The surface this nanobody came to cover is a patch of a bacterial DUF1257 domain-containing protein where a helix lies beside β-strands and their adjoining loops.

The target sequence: MSHFTRVQTVIRDQILLEDTLRQLHHRYQAGERVPIRGYQGNTEYGQVVIDTGSQYDIGFQRQPDATFALCADWWGVRGNTTLREESFAQELNRTYAHLAVKQQVLEQGLIIEEERVLENGEIEILVCERF

The starting nanobody: QVQLQESGGGLVQAGGSLRLSCAASGNIPSSLEMGWYRQAPGKEREFVASIWSDGSTSYADSVKGRFTISRDNAKNTVYLQMNSLKPEDTAVYYCAVYLSLDLGIRVRIKYWGQGTQVTVSS

Here is the predicted structure of the unmutated complex.
Amino acid sequence: MSHFTRVQTVIRDQILLEDTLRQLHHRYQAGERVPIRGYQGNTEYGQVVIDTGSQYDIGFQRQPDATFALCADWWGVRGNTTLREESFAQELNRTYAHLAVKQQVLEQGLIIEEERVLENGEIEILVCERF
Amino acid sequence: QVQLQESGGGLVQAGGSLRLSCAASGNIPSSLEMGWYRQAPGKEREFVASIWSDGSTSYADSVKGRFTISRDNAKNTVYLQMNSLKPEDTAVYYCAVYLSLDLGIRVRIKYWGQGTQVTVSS
């Protein structure tokens, strides 16, 4: 496990995590104990594992507090793909939050009137009550 | 939750004036944008005016110079002074309040009042 890192996320909903990955066009496998491949055959296990197209995977491990940790050998991923830890995590968290808010809005019977990208790259949504 | 109550509408002759009020109550954050929209029969709701807590304002072109928005931050109340009213100003006027939240993305939640009728006769 010399190159594996684990980074805490706020992600709790596995179905929404999977929707997030599909929206970001990632191929993944879901299961109870899916291998996350690392350096020299080192293997971790998780519940959702991205196939990067290389011999190195990016996985999600459910934690005791019901969140998912992001687990990957970023040395291997960085050397064999175009993915980078910081930008991947930022895009993942933003897309997940976006979908989570939209799901909550729809479940409460509210309307999304507008979505826009701000100058700093943040997403803003305008939500209102139905007329 | 935020609750809005409009008042001050009515029937007025062209060239006259009205002052609308909207009081916001409930769980109100310190940084709040408030405004007015209107909806004439058979038309979509359109923007009229808005005001930020710092006093900065914005107006639709159709009302600029005739309408003035103001607020009393202590009372969380927004006012719309409407002068030189025209029959085209006839509409239901809605108070709007925007709340901003940061949930990993920026969310603005718009709350609407029940509306107050303004009728401008010729």

Numbering runs sequentially along each chain, with no antibody scheme, and all mutations were in the binder. The structures were computed, and each effect on binding was a call made from the modelled interface, never a measurement. Each mutant was built on and compared with the best design so far, the template. The starting template could not be placed reliably on the target.

G104W+R106K+R108D altered three CDR3 residues, none with assignable contacts. It was flagged as probably looser than the template and had no reliable placement either. It added bulk and reversed a charge at once, so no single cause could be picked out.

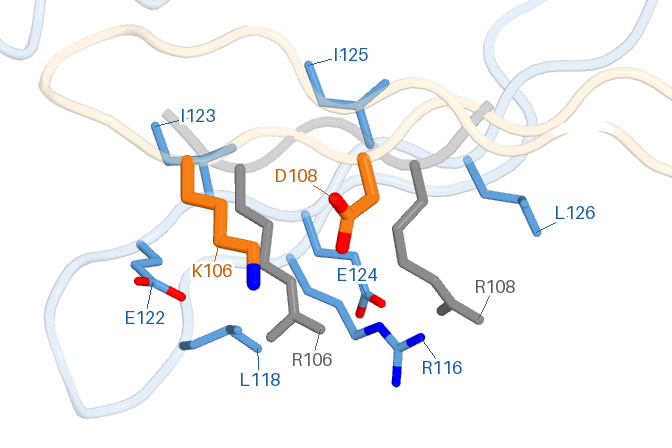
R106K and R108D near the target's Arg116, Leu118 and Glu122 to Leu126, with old side chains gray, new ones orange and target residues blue. These views use one predicted model apiece and draw its polar contacts as dashes; the text goes by what most predictions agree on, which may be fewer bonds.

G104S gave a small polar side chain to the binder's Gly104, which had no known partner. The mutant was predicted to bind worse, and its position stayed uncertain. Glycine allows backbone angles that other residues resist, and the loop may have needed that freedom.

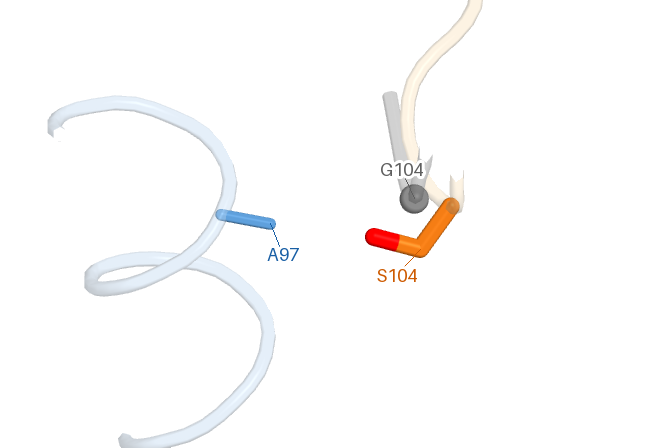
G104S beside the target's Ala97.

V107L+R108N lengthened one CDR3 side chain and neutralized the next, neither having established contacts. Predicted binding suffered. No dependable complex emerged to explain why.

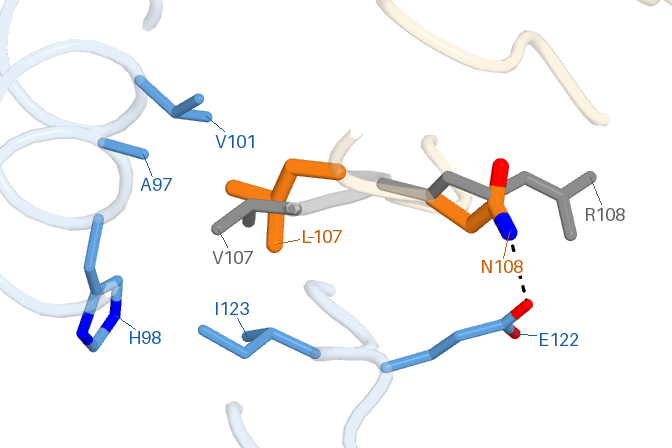
V107L and R108N near the target's Ala97, His98, Val101, Glu122 and Ile123, with the old binder laid onto the new pose.

G104W put the largest side chain on the still unplaced Gly104. The modelled association seemed to deteriorate, again without a settled binding mode. Since serine and tryptophan both fell short, losing the glycine itself may have been the problem.

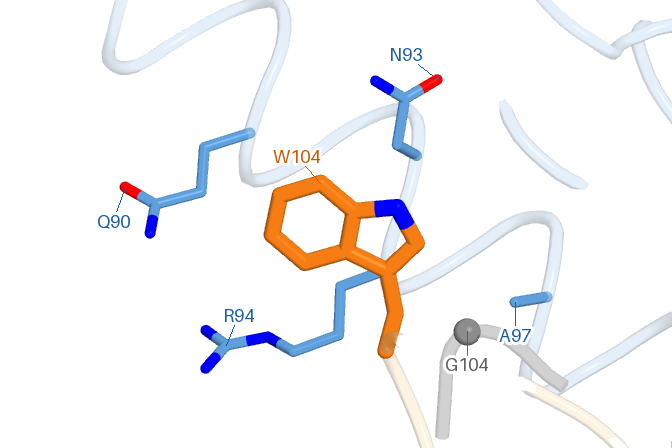
G104W near the target's Gln90, Asn93, Arg94 and Ala97.

L103I+I105Y+R106Y branched one CDR3 side chain differently and made two others aromatic, all at positions without defined contacts. This mutant came out as probably looser. It too lacked a trustworthy position, leaving the reason open.

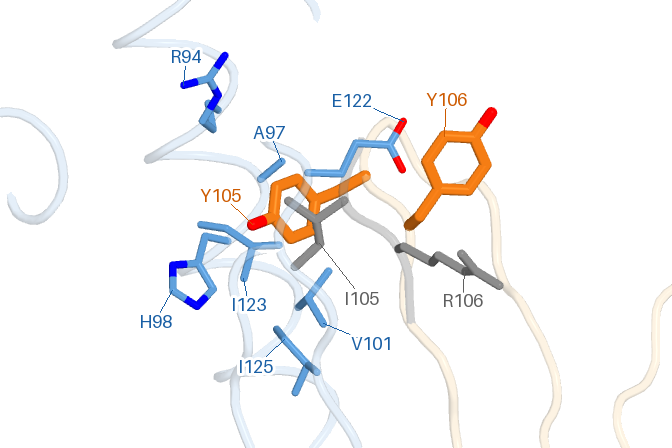
I105Y and R106Y near the target's Arg94, His98, Val101, Ile123 and Ile125.

I109Y placed an aromatic ring farther along CDR3, where Ile109 had no identifiable partner. The prediction was better binding, and the nanobody now took up a definite position, with Tyr109 against the target's Val127. The broader side chain plausibly helped seat the loop on this hydrophobic spot. The mutant became the template.

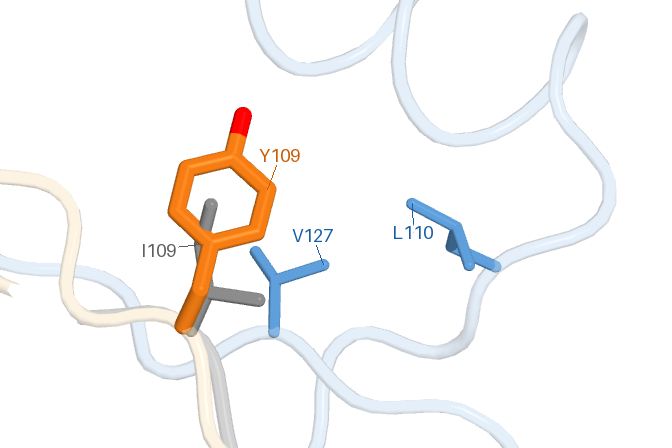
I109Y with the target's Leu110 and Val127.

P29E+Y109F changed a CDR1 proline that made no lasting contact and removed the hydroxyl from the ring resting on the target's Val127. Computed binding improved, and both mutations were carried forward. Phe109 kept that packing, Glu29 found no steady partner, and the binder's Arg106 gained a salt bridge to the target's Glu122. The hydroxyl looked dispensable, though the gain could have come from either mutation.

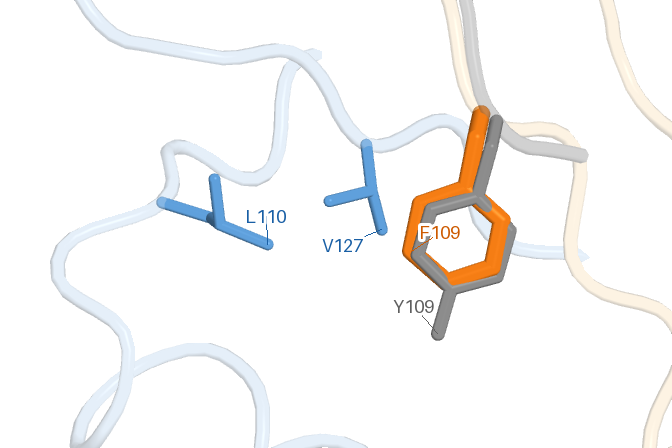
Y109F with the target's Leu110 and Val127.

Y98N+I105L+K110R altered three contacting residues. The binder's Tyr98 lay on the target's Leu126, and Ile105 sat between helix and strand, touching Ala97, His98, Val101, Ile123 and Ile125. The binder's Lys110 formed a salt bridge with Glu113, packed against Cys128 and made a backbone hydrogen bond to Val127. The predicted association deteriorated sharply, and the defined pose was lost. Removing the aromatic ring or reshaping the side chain in the groove could each have been responsible.

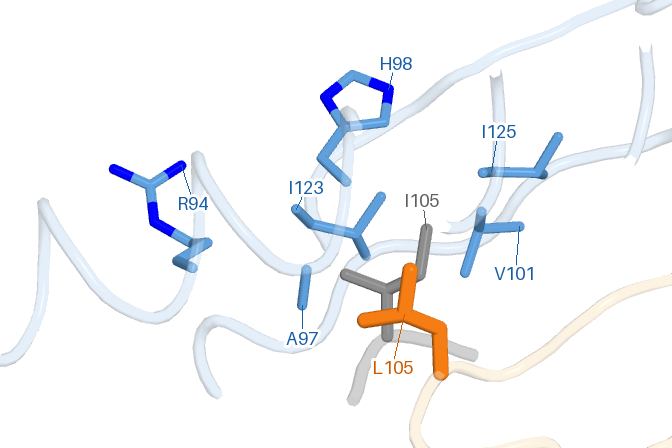
I105L among the target's Arg94, Ala97, His98, Val101, Ile123 and Ile125.

R106K+V107I+R108K made conservative swaps where CDR3 paired with the target's strand like an extra strand of the sheet. Arg106 hydrogen-bonded backbone to backbone with the target's Ile123 and Ile125, touched Leu118 and Glu124, and bridged to Glu122. Val107 rested on Ile125. Arg108 continued the pairing with Ile125 and Val127, lying across Glu124 and Leu126 near the like-charged Arg116.

The mutant was flagged as probably far looser and could no longer be placed. Both charges had been preserved, so side-chain shape presumably mattered somewhere in this stretch.

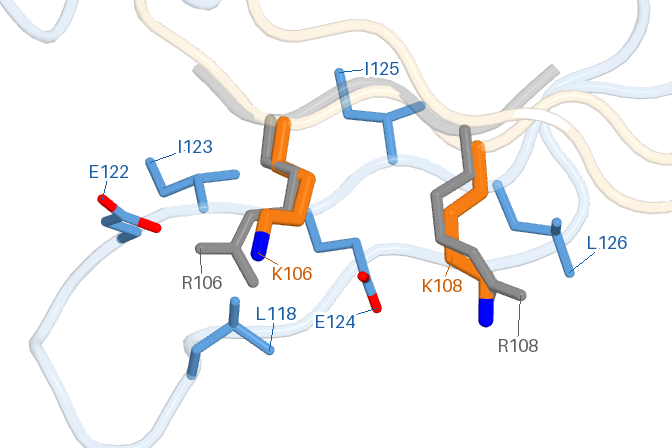
R106K and R108K along the target's Leu118 and Glu122 to Leu126.

I105V+F109R shortened the isoleucine in the helix–strand groove and replaced the ring on the target's Val127 with a long, charged side chain. It was predicted to bind worse. Arg109 packed against the target's Leu110 and Val127 and reached Glu129 for a salt bridge, but Val105 lost His98 and Ile123, and the binder's Val107 shifted from Ile125 to Val127. An underfilled groove may have outweighed the new ion pair.

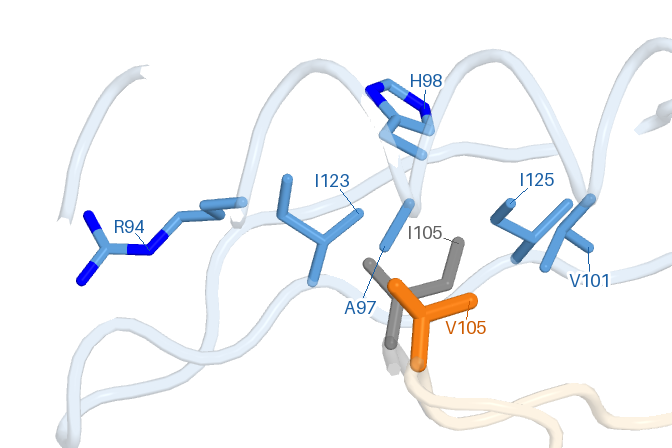
I105V among the target's Ala97, His98, Val101, Ile123 and Ile125.

L103I moved the branch point of a leucine that leaned on the target's Val101. Modelled binding suffered. Ile103 still touched Val101, but the binder's Asp102 now sat close to the target's Glu122. Branching next to the backbone may have nudged the loop and brought those negative charges together.

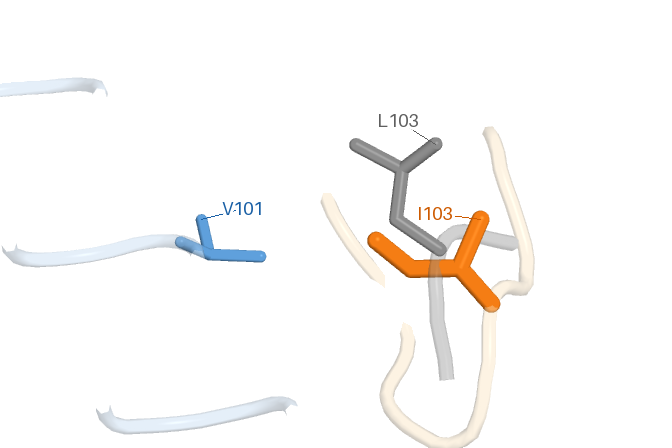
L103I against the target's Val101.

I105T+R108H changed both the groove-filling isoleucine and the arginine lying over the target's Glu124 and Leu126. The computed association fell away badly, leaving no reliable pose. Threonine would bring a hydroxyl into a largely hydrophobic site, and histidine lacks arginine's reach and most of its charge; either could have done the damage.

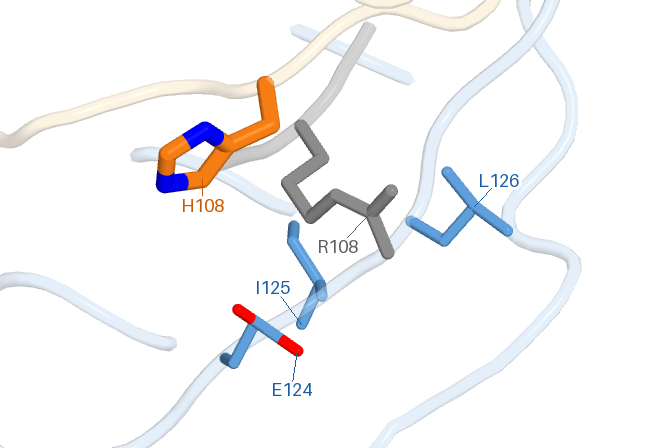
R108H by the target's Glu124, Ile125 and Leu126, with the mutant laid onto the template's pose.

I105V+F109Y+K110R trimmed the groove residue, restored the hydroxyl on the ring by the target's Val127, and replaced the lysine paired with Glu113. It registered as probably looser. Val105 this time lost Ala97 and Ile125, and Val107 also left Ile125. Tyr109 touched the target's Leu110 and Val127, while Arg110 kept the salt bridge and backbone bond. Valine had again covered less of the groove, making it a likely but unproven culprit.

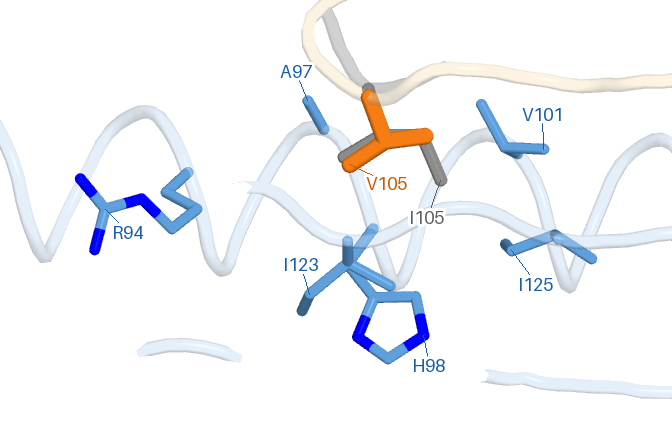
I105V among the target's Ala97, His98, Val101, Ile123 and Ile125.

K110R alone tested the lysine that contacted the target's Glu113, Val127 and Cys128. It was predicted to bind about the same, so the template stood. Arg110 preserved the salt bridge and backbone bond while trading Cys128 for Leu126. Either long cation apparently served, which pointed to the other mutations in the earlier combinations containing K110R.

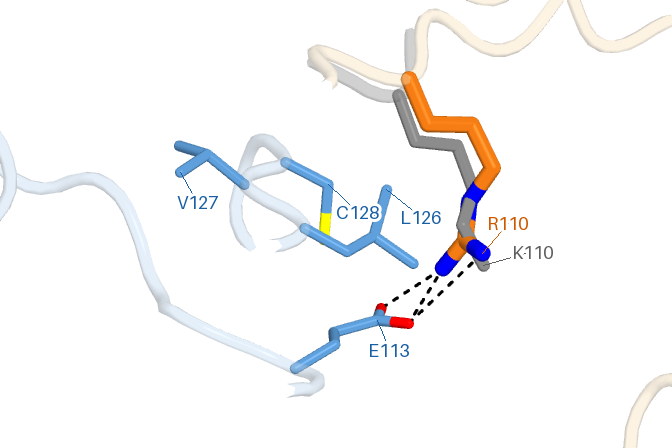
K110R with the target's Glu113, Leu126, Val127 and Cys128.

S31L+R106L+F109R changed a CDR1 serine with no steady contact, the arginine bridging to the target's Glu122, and the phenylalanine on Val127. Predicted binding improved, and this became the template. Leu31 stayed clear of the target. Leu106 gave up Glu122 and Leu118 but kept its backbone bonds and its packing on Glu124, while Arg109 again touched the target's Leu110 and Val127 and paired with Glu129. Credit could not be divided, but the Glu122 bridge was evidently expendable here, and Arg109 could be accommodated with Ile105 intact.

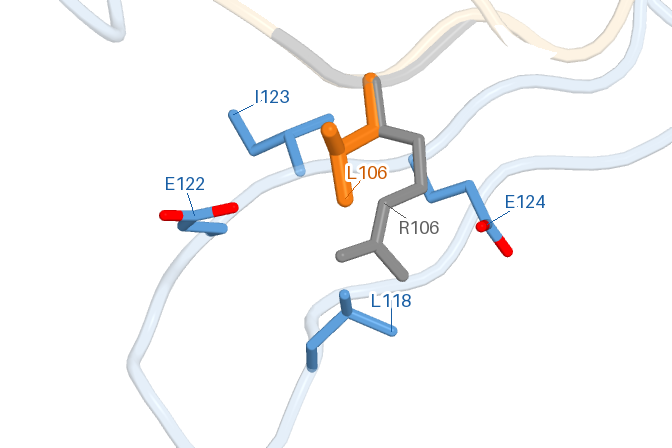
R106L near the target's Leu118, Glu122, Ile123 and Glu124.

D54G+K110R combined the swap at the lysine facing the target's Glu113 with loss of a CDR2 aspartate that had no persistent contact. The modelled association deteriorated drastically, and the placement became unreliable. K110R had been neutral on the previous template, so suspicion fell on D54G, perhaps through loop conformation, although the contacts offered no explanation.

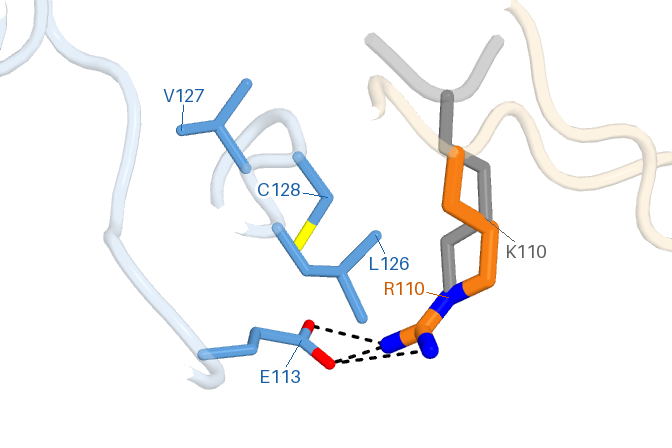
K110R beside the target's Glu113, Leu126, Val127 and Cys128.

L32I+D102Y+K110R changed two residues without steady contacts, in CDR1 and CDR3, along with the same lysine paired with the target's Glu113. It was flagged as probably tighter, and all three mutations entered the template. Ile32 made no lasting contact, Tyr102 just grazed the target's Glu122, and Arg110 held Glu113, Leu126 and the Val127 backbone. Removing an acid near Glu122 may have helped, in keeping with the L103I result, but D102Y was never tested alone.

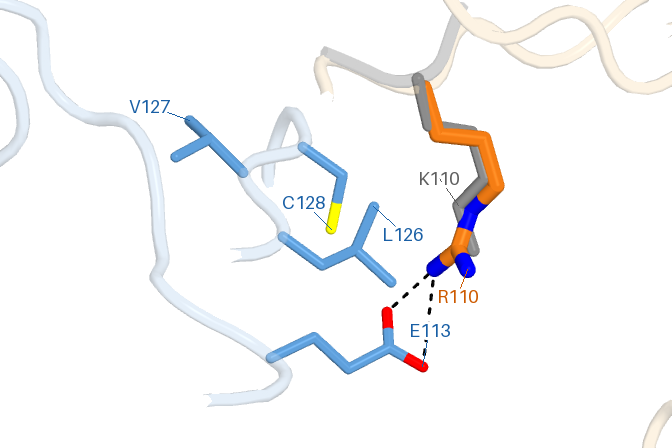
K110R with the target's Glu113, Leu126, Val127 and Cys128.

S30G+S58N+L101K altered one residue in each CDR, none in regular contact with the target. Binding was predicted to be about the same, and the template was kept. The new residues also stayed off the target. The binder's Tyr102 gained a hydrogen bond to the target's Glu122, with no evident net benefit.

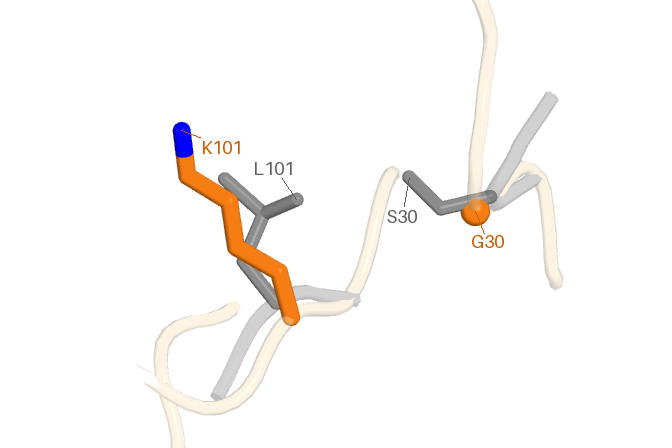
S30G and L101K, with no target residue near enough to draw.

The best design was therefore the L32I+D102Y+K110R mutant, which differed from the start by P29E+S31L+L32I+D102Y+R106L+I109R+K110R. It was predicted to bind far better than the starting nanobody, with moderate confidence in the interface. CDR3 supplied most contacts, while the framework's Arg45 and Trp112 packed against the target's Phe131.

Its sequence: QVQLQESGGGLVQAGGSLRLSCAASGNIESLIEMGWYRQAPGKEREFVASIWSDGSTSYADSVKGRFTISRDNAKNTVYLQMNSLKPEDTAVYYCAVYLSLYLGILVRRRYWGQGTQVTVSS

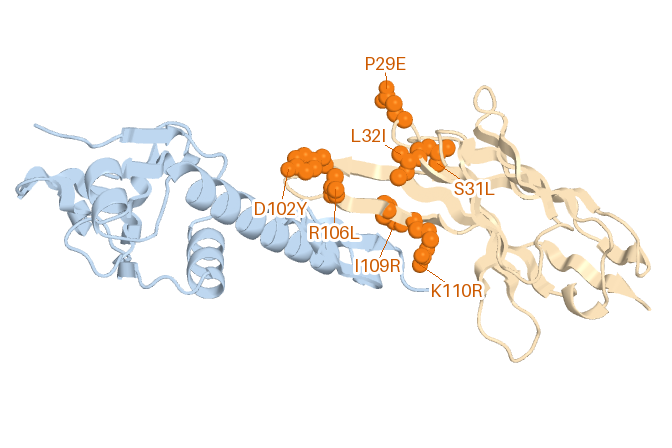
The final complex, with the target pale blue, the binder pale orange and side chains that differ from the start as orange spheres.

The predictions favored a CDR3 that extended the target's sheet, with the backbones of binder residues 106, 108 and 110 pairing with the target's Ile123, Ile125 and Val127. On the helix side they favored hydrophobic side chains: isoleucine at 105 in the groove lined by the target's His98, Val101, Ile123 and Ile125, leucine at 103 on Val101, and valine at 107 on Ile125. The target's Leu126 was covered by the binder's Tyr98 and Arg108, neither replaced in any favored mutant. Position 106 accepted leucine or arginine. Position 109 suited an aromatic ring on the target's Val127 or an arginine that also reached Glu129, and 110 suited lysine or arginine facing Glu113.

The predictions disfavored replacing Gly104, at least in the starting design, and changing Leu103 to isoleucine. On the less direct evidence of combined mutations, they also argued against shrinking or reshaping Ile105, substituting Arg108, bringing an acid close to the target's Glu122, and assuming that a non-contacting residue such as the binder's Asp54 was free to change.